# Fitting a helical minibinder to an NADPH-dependent FMN reductase

This site on a cyanobacterial NADPH-dependent FMN reductase asks a binder to cover a hydrophobic patch bordered by charges. Burying its leucines, isoleucines and tyrosine is generally favorable, but the neighboring aspartate and lysines need polar partners to replace any water they lose.

Target sequence: MSNIVLISGSPTPKSRSTAVLTYVGDQLQAQGHTLASVSVQDLPPEDLVYGNFQSPALQQIQAKVAAAQGVVIATPVYKATYTGILKALLDLLDQNAFVDKTVMSIATGGTIAHLLAIDYGLKPLLTVMGSTHQLKGIFLLSSQINFGESGALTLDAEVKSGSKMALRPNACKALSRVRPDYQIEPE

Starting binder, 69 residues: MNQDADDAIDRVLDIIDDPAYTDKEKQEGVDALFEVARRMDDPADAADYLRRAMELRPRLAAMIRRRLQ

Modelled complex:
């Protein structure tokens, strides 16, 4: 059992990337992990834009990240990479925020041409912030993620086939190997 | 270091093996491997990267060969 923080980098309330993040979180919780949730929307926009390191909402976010052994970050792809508002949130965290944590990235985009947003966008940034154990991560096409009438995530045949990585044991298994004593697990 | 480059191959293999992706989407995956290769400083490393990808699947090898035309 590990503490895992879920970080949503989407600026919009109904977001495909956030829905996938929630789905992954539900699977991790079913495996006995304890979840905390963080969103770029948890901060007032002016605190993000002007870099307010004294924001009271930031203190709660920092506490959730500090307590976690695992991190799952989800973002839509904007301009071939993660969102600017996610970067603004990450800029407010400590430089070493992800030291001794296992980190997994989820990106959603409109074209497979942007699948490198994880490997050449997010992963280098997370490395600078101290992460030495980053899972492969998951890229999904927006067309593979559909909402039902209730707003719940609905997986059609294409999403189930394409999101094998999101629902497959390899992503969930890697996150289940997060060690509470800060040991780095080889991948 | 090259873990990110190897992860890109794994993503593309997952895509080309999955019939739910279209031919265009699979080609976009191959194009991403060429982008990884293009970012390598040494042309010999770029050639070796694509050769290693080709050795993993005949379908990927065929797609890479067509791209190299």

All structures and outcomes here are computed predictions, with no binding measured.

The binder's first helix runs past target Leu115, Asp119, Lys123 and Lys136, while its second meets target Ile112, Leu116 and Tyr120. Each mutant is made from, and compared with, the best design so far, called the baseline. Residues belong to the binder unless marked as the target's.

## The connecting loop and the two helices

With Tyr21→His and Glu25→Met, predicted binding is much weaker. In the baseline, Tyr21 reaches from the loop to target Ile112 and Leu141 and hydrogen-bonds to target Gln144, while Glu25 in helix 2 also touches that isoleucine. Histidine may be too short to do both of tyrosine's jobs. The mutant cannot be placed reliably on the target, however, so its contacts are unknown.

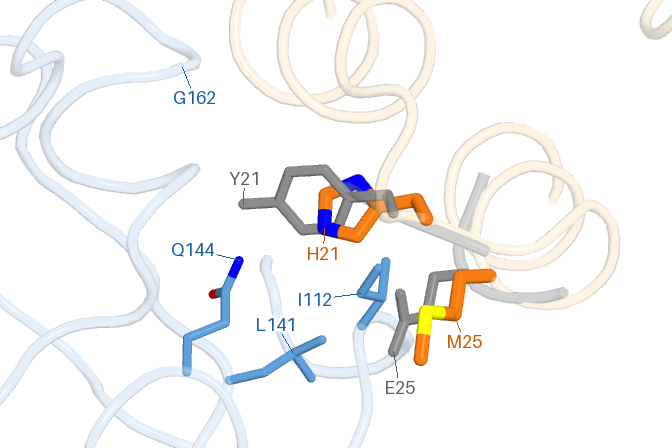
Tyr21→His and Glu25→Met, with old side chains gray, new ones orange, and target residues including Ile112, Leu141 and Gln144 blue. Throughout, dashed lines are the polar contacts of just the one model drawn; a bond that most other predictions lack is treated as absent in the text.

Ala8→Tyr, Val12→Gln and Glu28→Thr come out far behind in the prediction. Ala8 and Val12 in helix 1 only graze target Leu116 and Leu115, respectively. Glu28 in helix 2 hydrogen-bonds to target Thr111 and the backbone of target Ile112, and the shorter threonine probably cannot reach those partners.

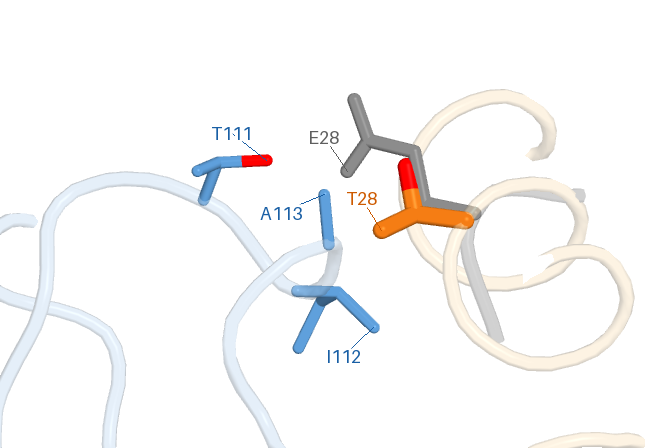
Glu28→Thr beside target Thr111, Ile112 and Ala113.

The pair Val12→Gln and Glu28→Ile is far inferior by the score. Isoleucine's side chain cannot accept Glu28's hydrogen bonds, and glutamine puts a polar amide near target Leu115. Either could be costly, and this mutant does not separate them.

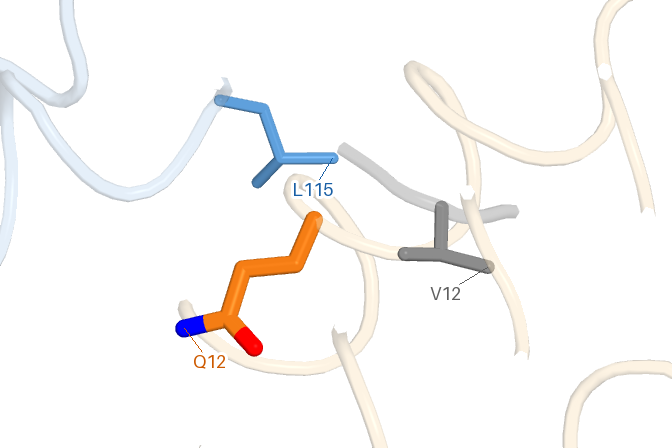
Val12→Gln near target Leu115.

## The charged face of helix 1

Together, Gln3→Asp, Ala8→Glu, Asp10→Phe and Arg11→Glu are predicted to destabilize the complex severely. Arg11 forms a salt bridge with target Asp119, hydrogen-bonds to the backbone of target Lys136 and Gly137, and lies against target Leu115 and Ile118. Glutamate cannot donate those bonds, and the added acids may repel the target's aspartate.

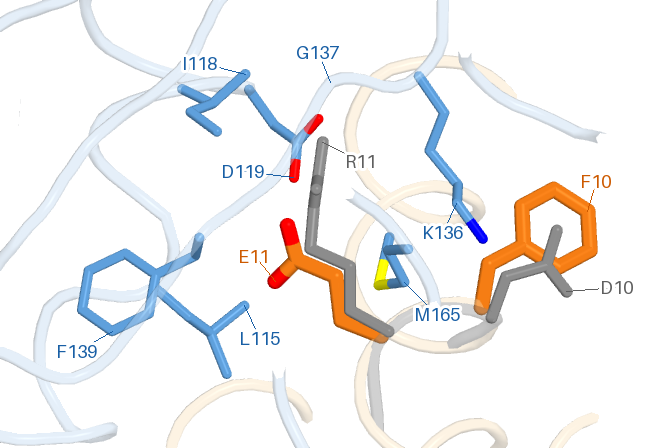
Arg11→Glu and Asp10→Phe with target Leu115, Asp119, Lys136 and Gly137.

The mutant carrying Asp10→Pro, Arg11→Phe and Glu35→Asn falls far behind in the prediction. Phenylalanine offers hydrophobic surface but none of arginine's polar bonds. Proline, replacing an aspartate that rests on target Lys136, may also distort helix 1. Glu35 has no consistent target contact to lose.

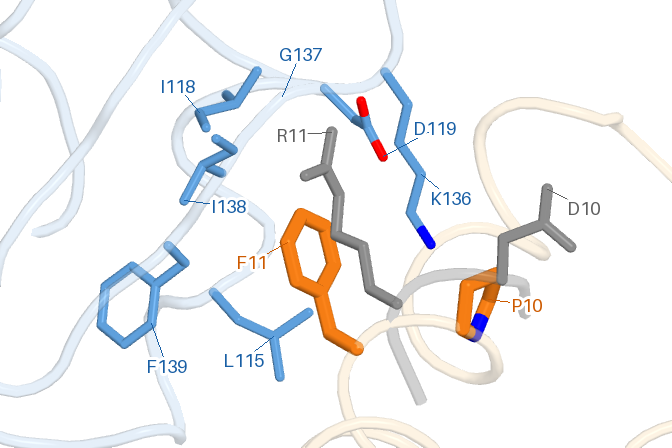
Arg11→Phe and Asp10→Pro with target Ile118, Asp119 and Lys136.

## Polar contacts across both helices

For Asp14→Glu, Asp18→Asn, Glu28→Ile and Arg39→Val, predicted binding is far weaker. The first two are chemically mild: position 14 keeps the charge that pairs with target Lys136, and Asp18 in the loop has no regular target partner. Helix 2 seems likelier to suffer, losing Glu28's carboxylate and the long Arg39 side chain that lies against target Tyr120.

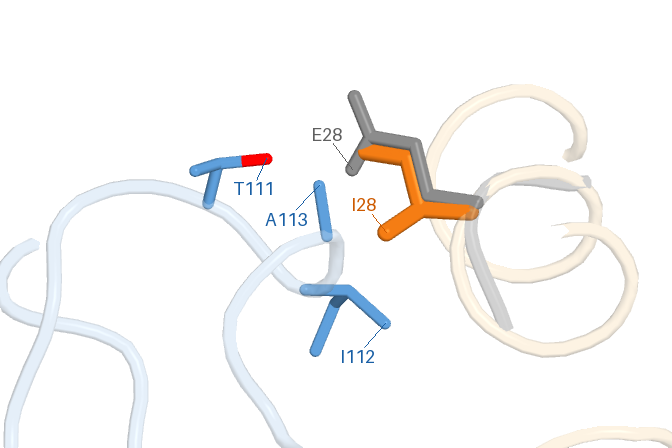
Glu28→Ile beside target Thr111, Ile112 and Ala113.

Asp4→Tyr, Asp14→Glu, Tyr21→Asp and Glu28→Phe give a design that is greatly inferior by the score. They remove the groups behind Asp4's salt bridge to target Lys123 and Glu28's hydrogen bonds. They also put a charge where Tyr21 covers hydrophobic surface, so several causes are plausible.

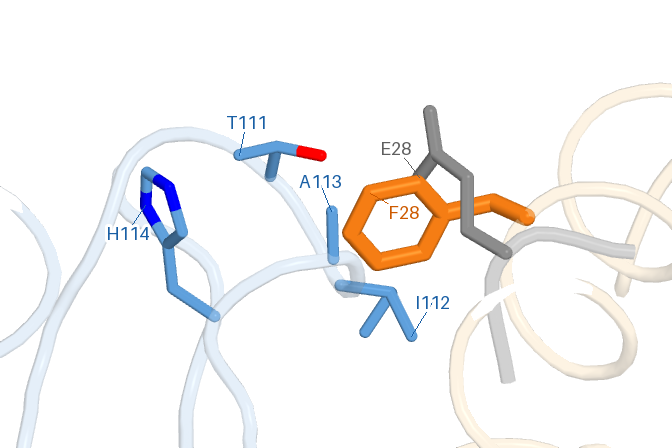
Glu28→Phe with target Thr111, Ile112, Ala113 and His114.

Combining Arg11→Gln, Tyr21→His and Glu28→Val is predicted to destabilize the complex greatly. Three hydrogen-bonding side chains shorten at once. Glutamine can still donate hydrogen bonds, but it has no charge to pair with target Asp119, and valine offers target Thr111 no polar group.

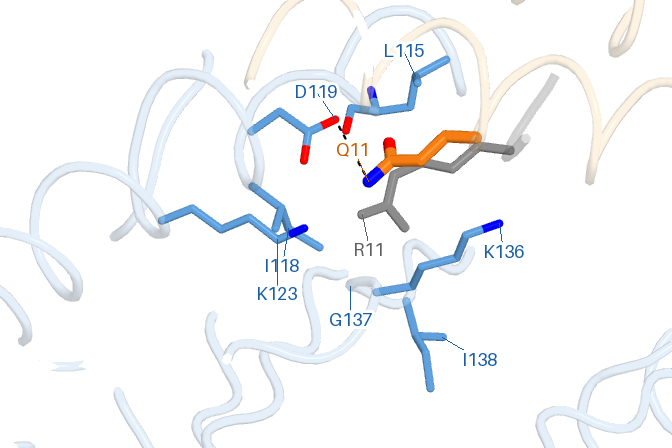
Arg11→Gln among target Asp119, Lys123, Lys136 and Gly137.

Arg11→Glu, Asp14→Met and Asp18→Trp leave predicted binding much weaker. In the baseline, Arg11 and Asp14 present opposite charges to target Asp119 and Lys136, respectively. Reversing one and neutralizing the other probably spoils that match, and the loop tryptophan does not compensate.

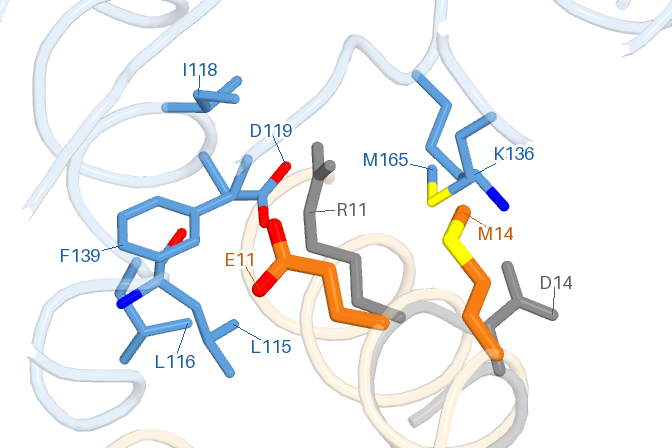
Arg11→Glu and Asp14→Met with target Leu115, Asp119 and Lys136.

With Asp4→Ser, Ala5→Trp and Glu28→Gly, the design lands far behind in the prediction. Serine cannot keep the salt bridge to target Lys123, and tryptophan adds bulk at a position without steady contact. Glycine removes the side chain that meets target Thr111, Ile112 and Ala113, and it may loosen helix 2.

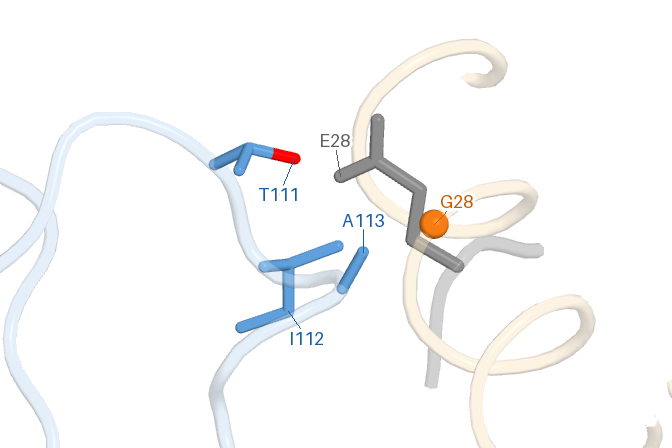
Glu28→Gly beside target Thr111, Ile112 and Ala113.

By the score, the combination Asp14→Asn, Asp18→Phe, Glu25→Arg and Glu28→Tyr is far inferior. Four acids disappear, including Asp14's charge beside target Lys136. Two larger side chains must also fit around target Ile112, so crowding may contribute.

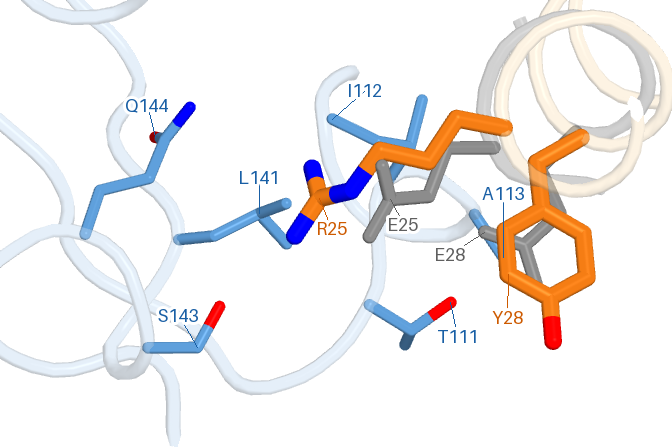
Glu28→Tyr and Glu25→Arg with target Thr111, Ile112, Leu141 and Gln144.

Asp7→Asn, Arg11→Lys, Glu25→Gln and Glu28→Arg sharply weaken predicted binding. Asparagine lacks the charge that Asp7 pairs with target Lys123, and position 28 turns from hydrogen-bond acceptor to donor. Lysine stays positive, but may not span the partners of arginine's broad guanidinium group. Like the preceding mutants, this one has no dependable bound arrangement, so these explanations are inferences from the starting design, which remains the baseline.

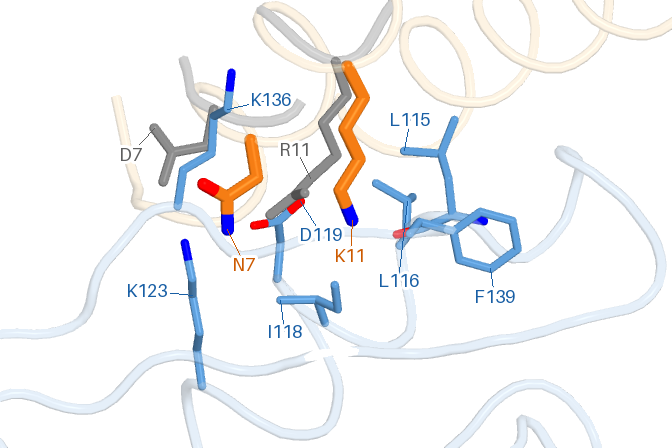
Arg11→Lys and Asp7→Asn with target Asp119, Lys123 and Lys136.

## The surface from target Tyr120 to Ile112

Ala5→Met and Val36→Ala come out ahead in the prediction, and both enter the baseline. Ala36 in helix 2 keeps valine's contact with target Tyr120, while Met5 brushes the same residue. Ala8 now settles against target Leu116, Asp119 and Tyr120. Asp4 and Asp7 no longer sit close to the like charge of target Asp119, although Asp4 gives up its salt bridge. The smaller residue at 36 may let the helices seat better, but neither mutation is tested alone.

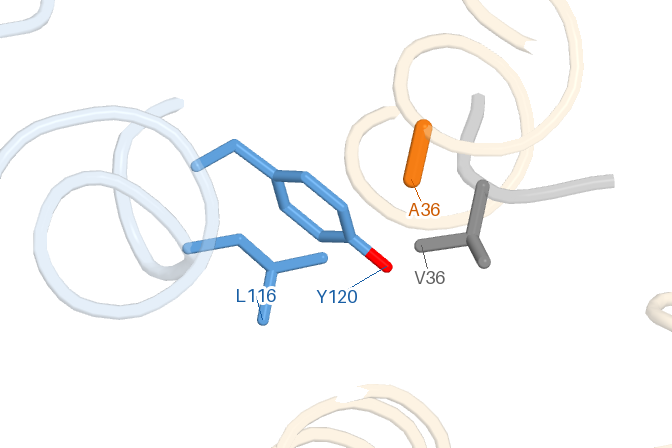
Val36→Ala beside target Leu116 and Tyr120.

After Ile15→Val and Tyr21→Gln, predicted binding is weaker, so neither is kept. Val15 in helix 1 retains the contact with target Leu115 and adds one with target Ile112. Gln21 only skims target Ile112, Leu141 and Gln144, losing tyrosine's packing and hydrogen bond. That makes the loop mutation the likelier cause.

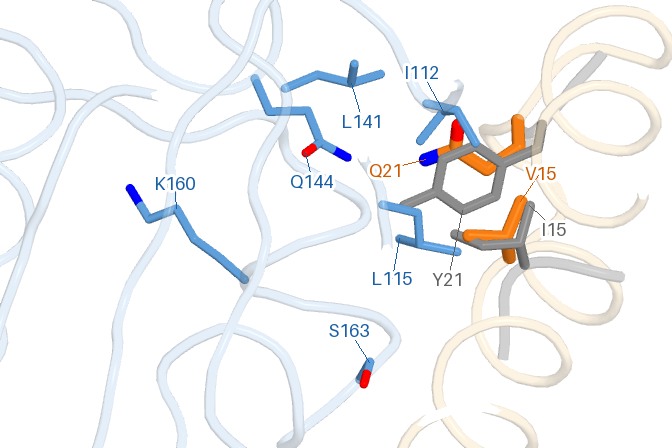
Tyr21→Gln and Ile15→Val with target Ile112, Leu115, Leu141 and Gln144.

Ala8→Ser, Glu25→Gln and Tyr49→Leu are predicted to stabilize the complex, and all three carry forward. Ser8 preserves alanine's packing and adds a hydrogen bond to target Tyr120. That tyrosine's previous partner is Tyr49 in helix 3, whose replacement hardly reaches it, so the bond effectively passes to helix 1. Gln25 still rests on target Ile112.

Elsewhere, Tyr21, Leu33 and Met40 gain contacts with target Leu141, Leu116 and Tyr120, respectively, while Arg11 loses one with target Leu116. The benefit may come from this repacking as much as from the serine.

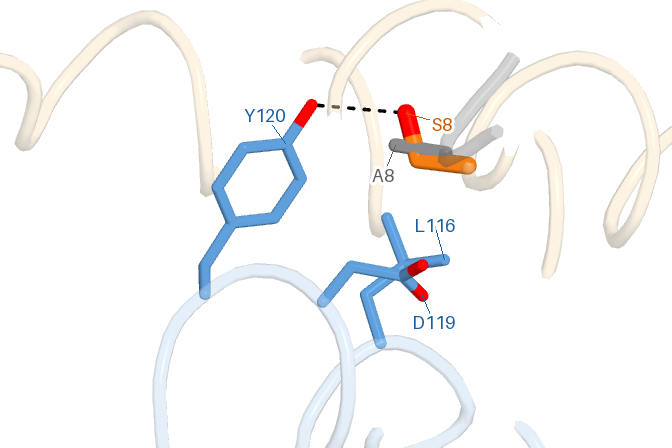
Ala8→Ser with target Leu116, Asp119 and Tyr120.

## Around target Leu115 and Asp119

The set Arg11→Glu, Ile15→Asn and Glu28→Arg is far inferior by the score, leaving the baseline unchanged. No trustworthy complex emerges, but the old contacts suggest mismatches. An acid replaces the partner of target Asp119, a polar amide replaces the hydrocarbon on target Leu115, and the charge beside target Ile112 is reversed.

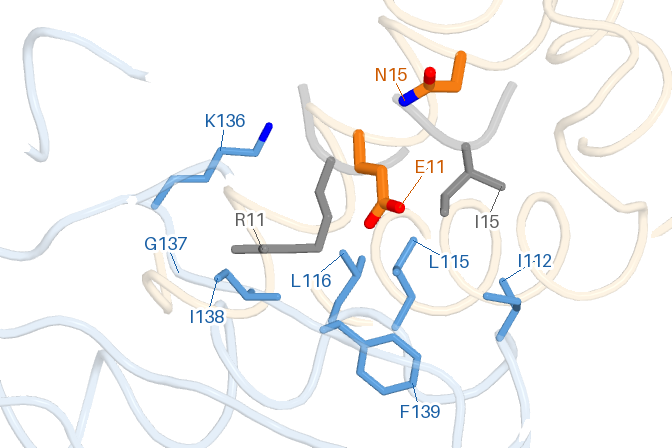
Arg11→Glu and Ile15→Asn with target Ile112, Leu115, Lys136 and Gly137.

Asn2→Ser, Asp4→Asn, Leu13→Val and Gly29→Ala make predicted binding stronger and join the baseline. Where Asp4 simply touches target Lys123, Asn4 hydrogen-bonds to the backbone of target Asp119, plausibly because an amide can donate to a carbonyl and a carboxylate cannot. Positions 2 and 13 have no lasting target contact before or after. Ala29, like glycine, only grazes target Ile112 and Leu115, though it may steady helix 2.

Arg11 and Val12 gain packing on target Leu116, and Ala32 on target Ala113, while the recently gained contacts of Tyr21 and Leu33 disappear. No single mutation can be credited.

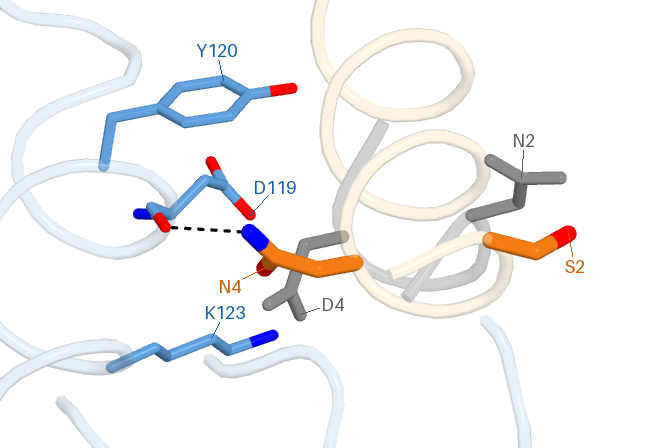
Asp4→Asn and Asn2→Ser with target Asp119, Tyr120 and Lys123.

## The whole interface

This last mutant is the best design overall, far ahead of the start in the prediction and with a confidently modelled interface. It carries Asn2→Ser, Asp4→Asn, Ala5→Met, Ala8→Ser, Leu13→Val, Glu25→Gln, Gly29→Ala, Val36→Ala and Tyr49→Leu.

Final sequence: MSQNMDDSIDRVVDIIDDPAYTDKQKQEAVDALFEAARRMDDPADAADLLRRAMELRPRLAAMIRRRLQ

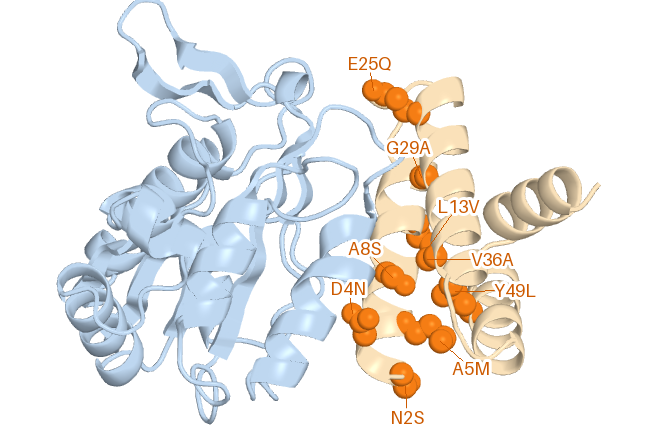
The final complex, with the target pale blue, the binder pale orange, and side chains that differ from the start as orange spheres.

The predictions favor keeping arginine at 11, where it pairs with target Asp119 and bonds to the target backbone, flanked by acids at 7, 10 and 14 for target Lys123 and Lys136. They also favor tyrosine at 21, combining a ring for target Ile112 with a hydrogen bond to target Gln144. Glutamate at 28 is retained too, although its final contact, packing on target Ile112, does not explain a need for an acid. Every mutant altering 11, 21 or 28 falls behind, always with other mutations present.

Around target Leu116, Asp119 and Tyr120, the favored combination is compact and uncharged: an amide at 4, a small hydroxyl at 8, and alanines at 32 and 36. Val12, Ile15 and Met40 complete the hydrophobic cover. The predictions argue against reversing the charge at 11 or 28, shortening the side chain at 21, or putting polar amides at 12 and 15, next to the target's leucines.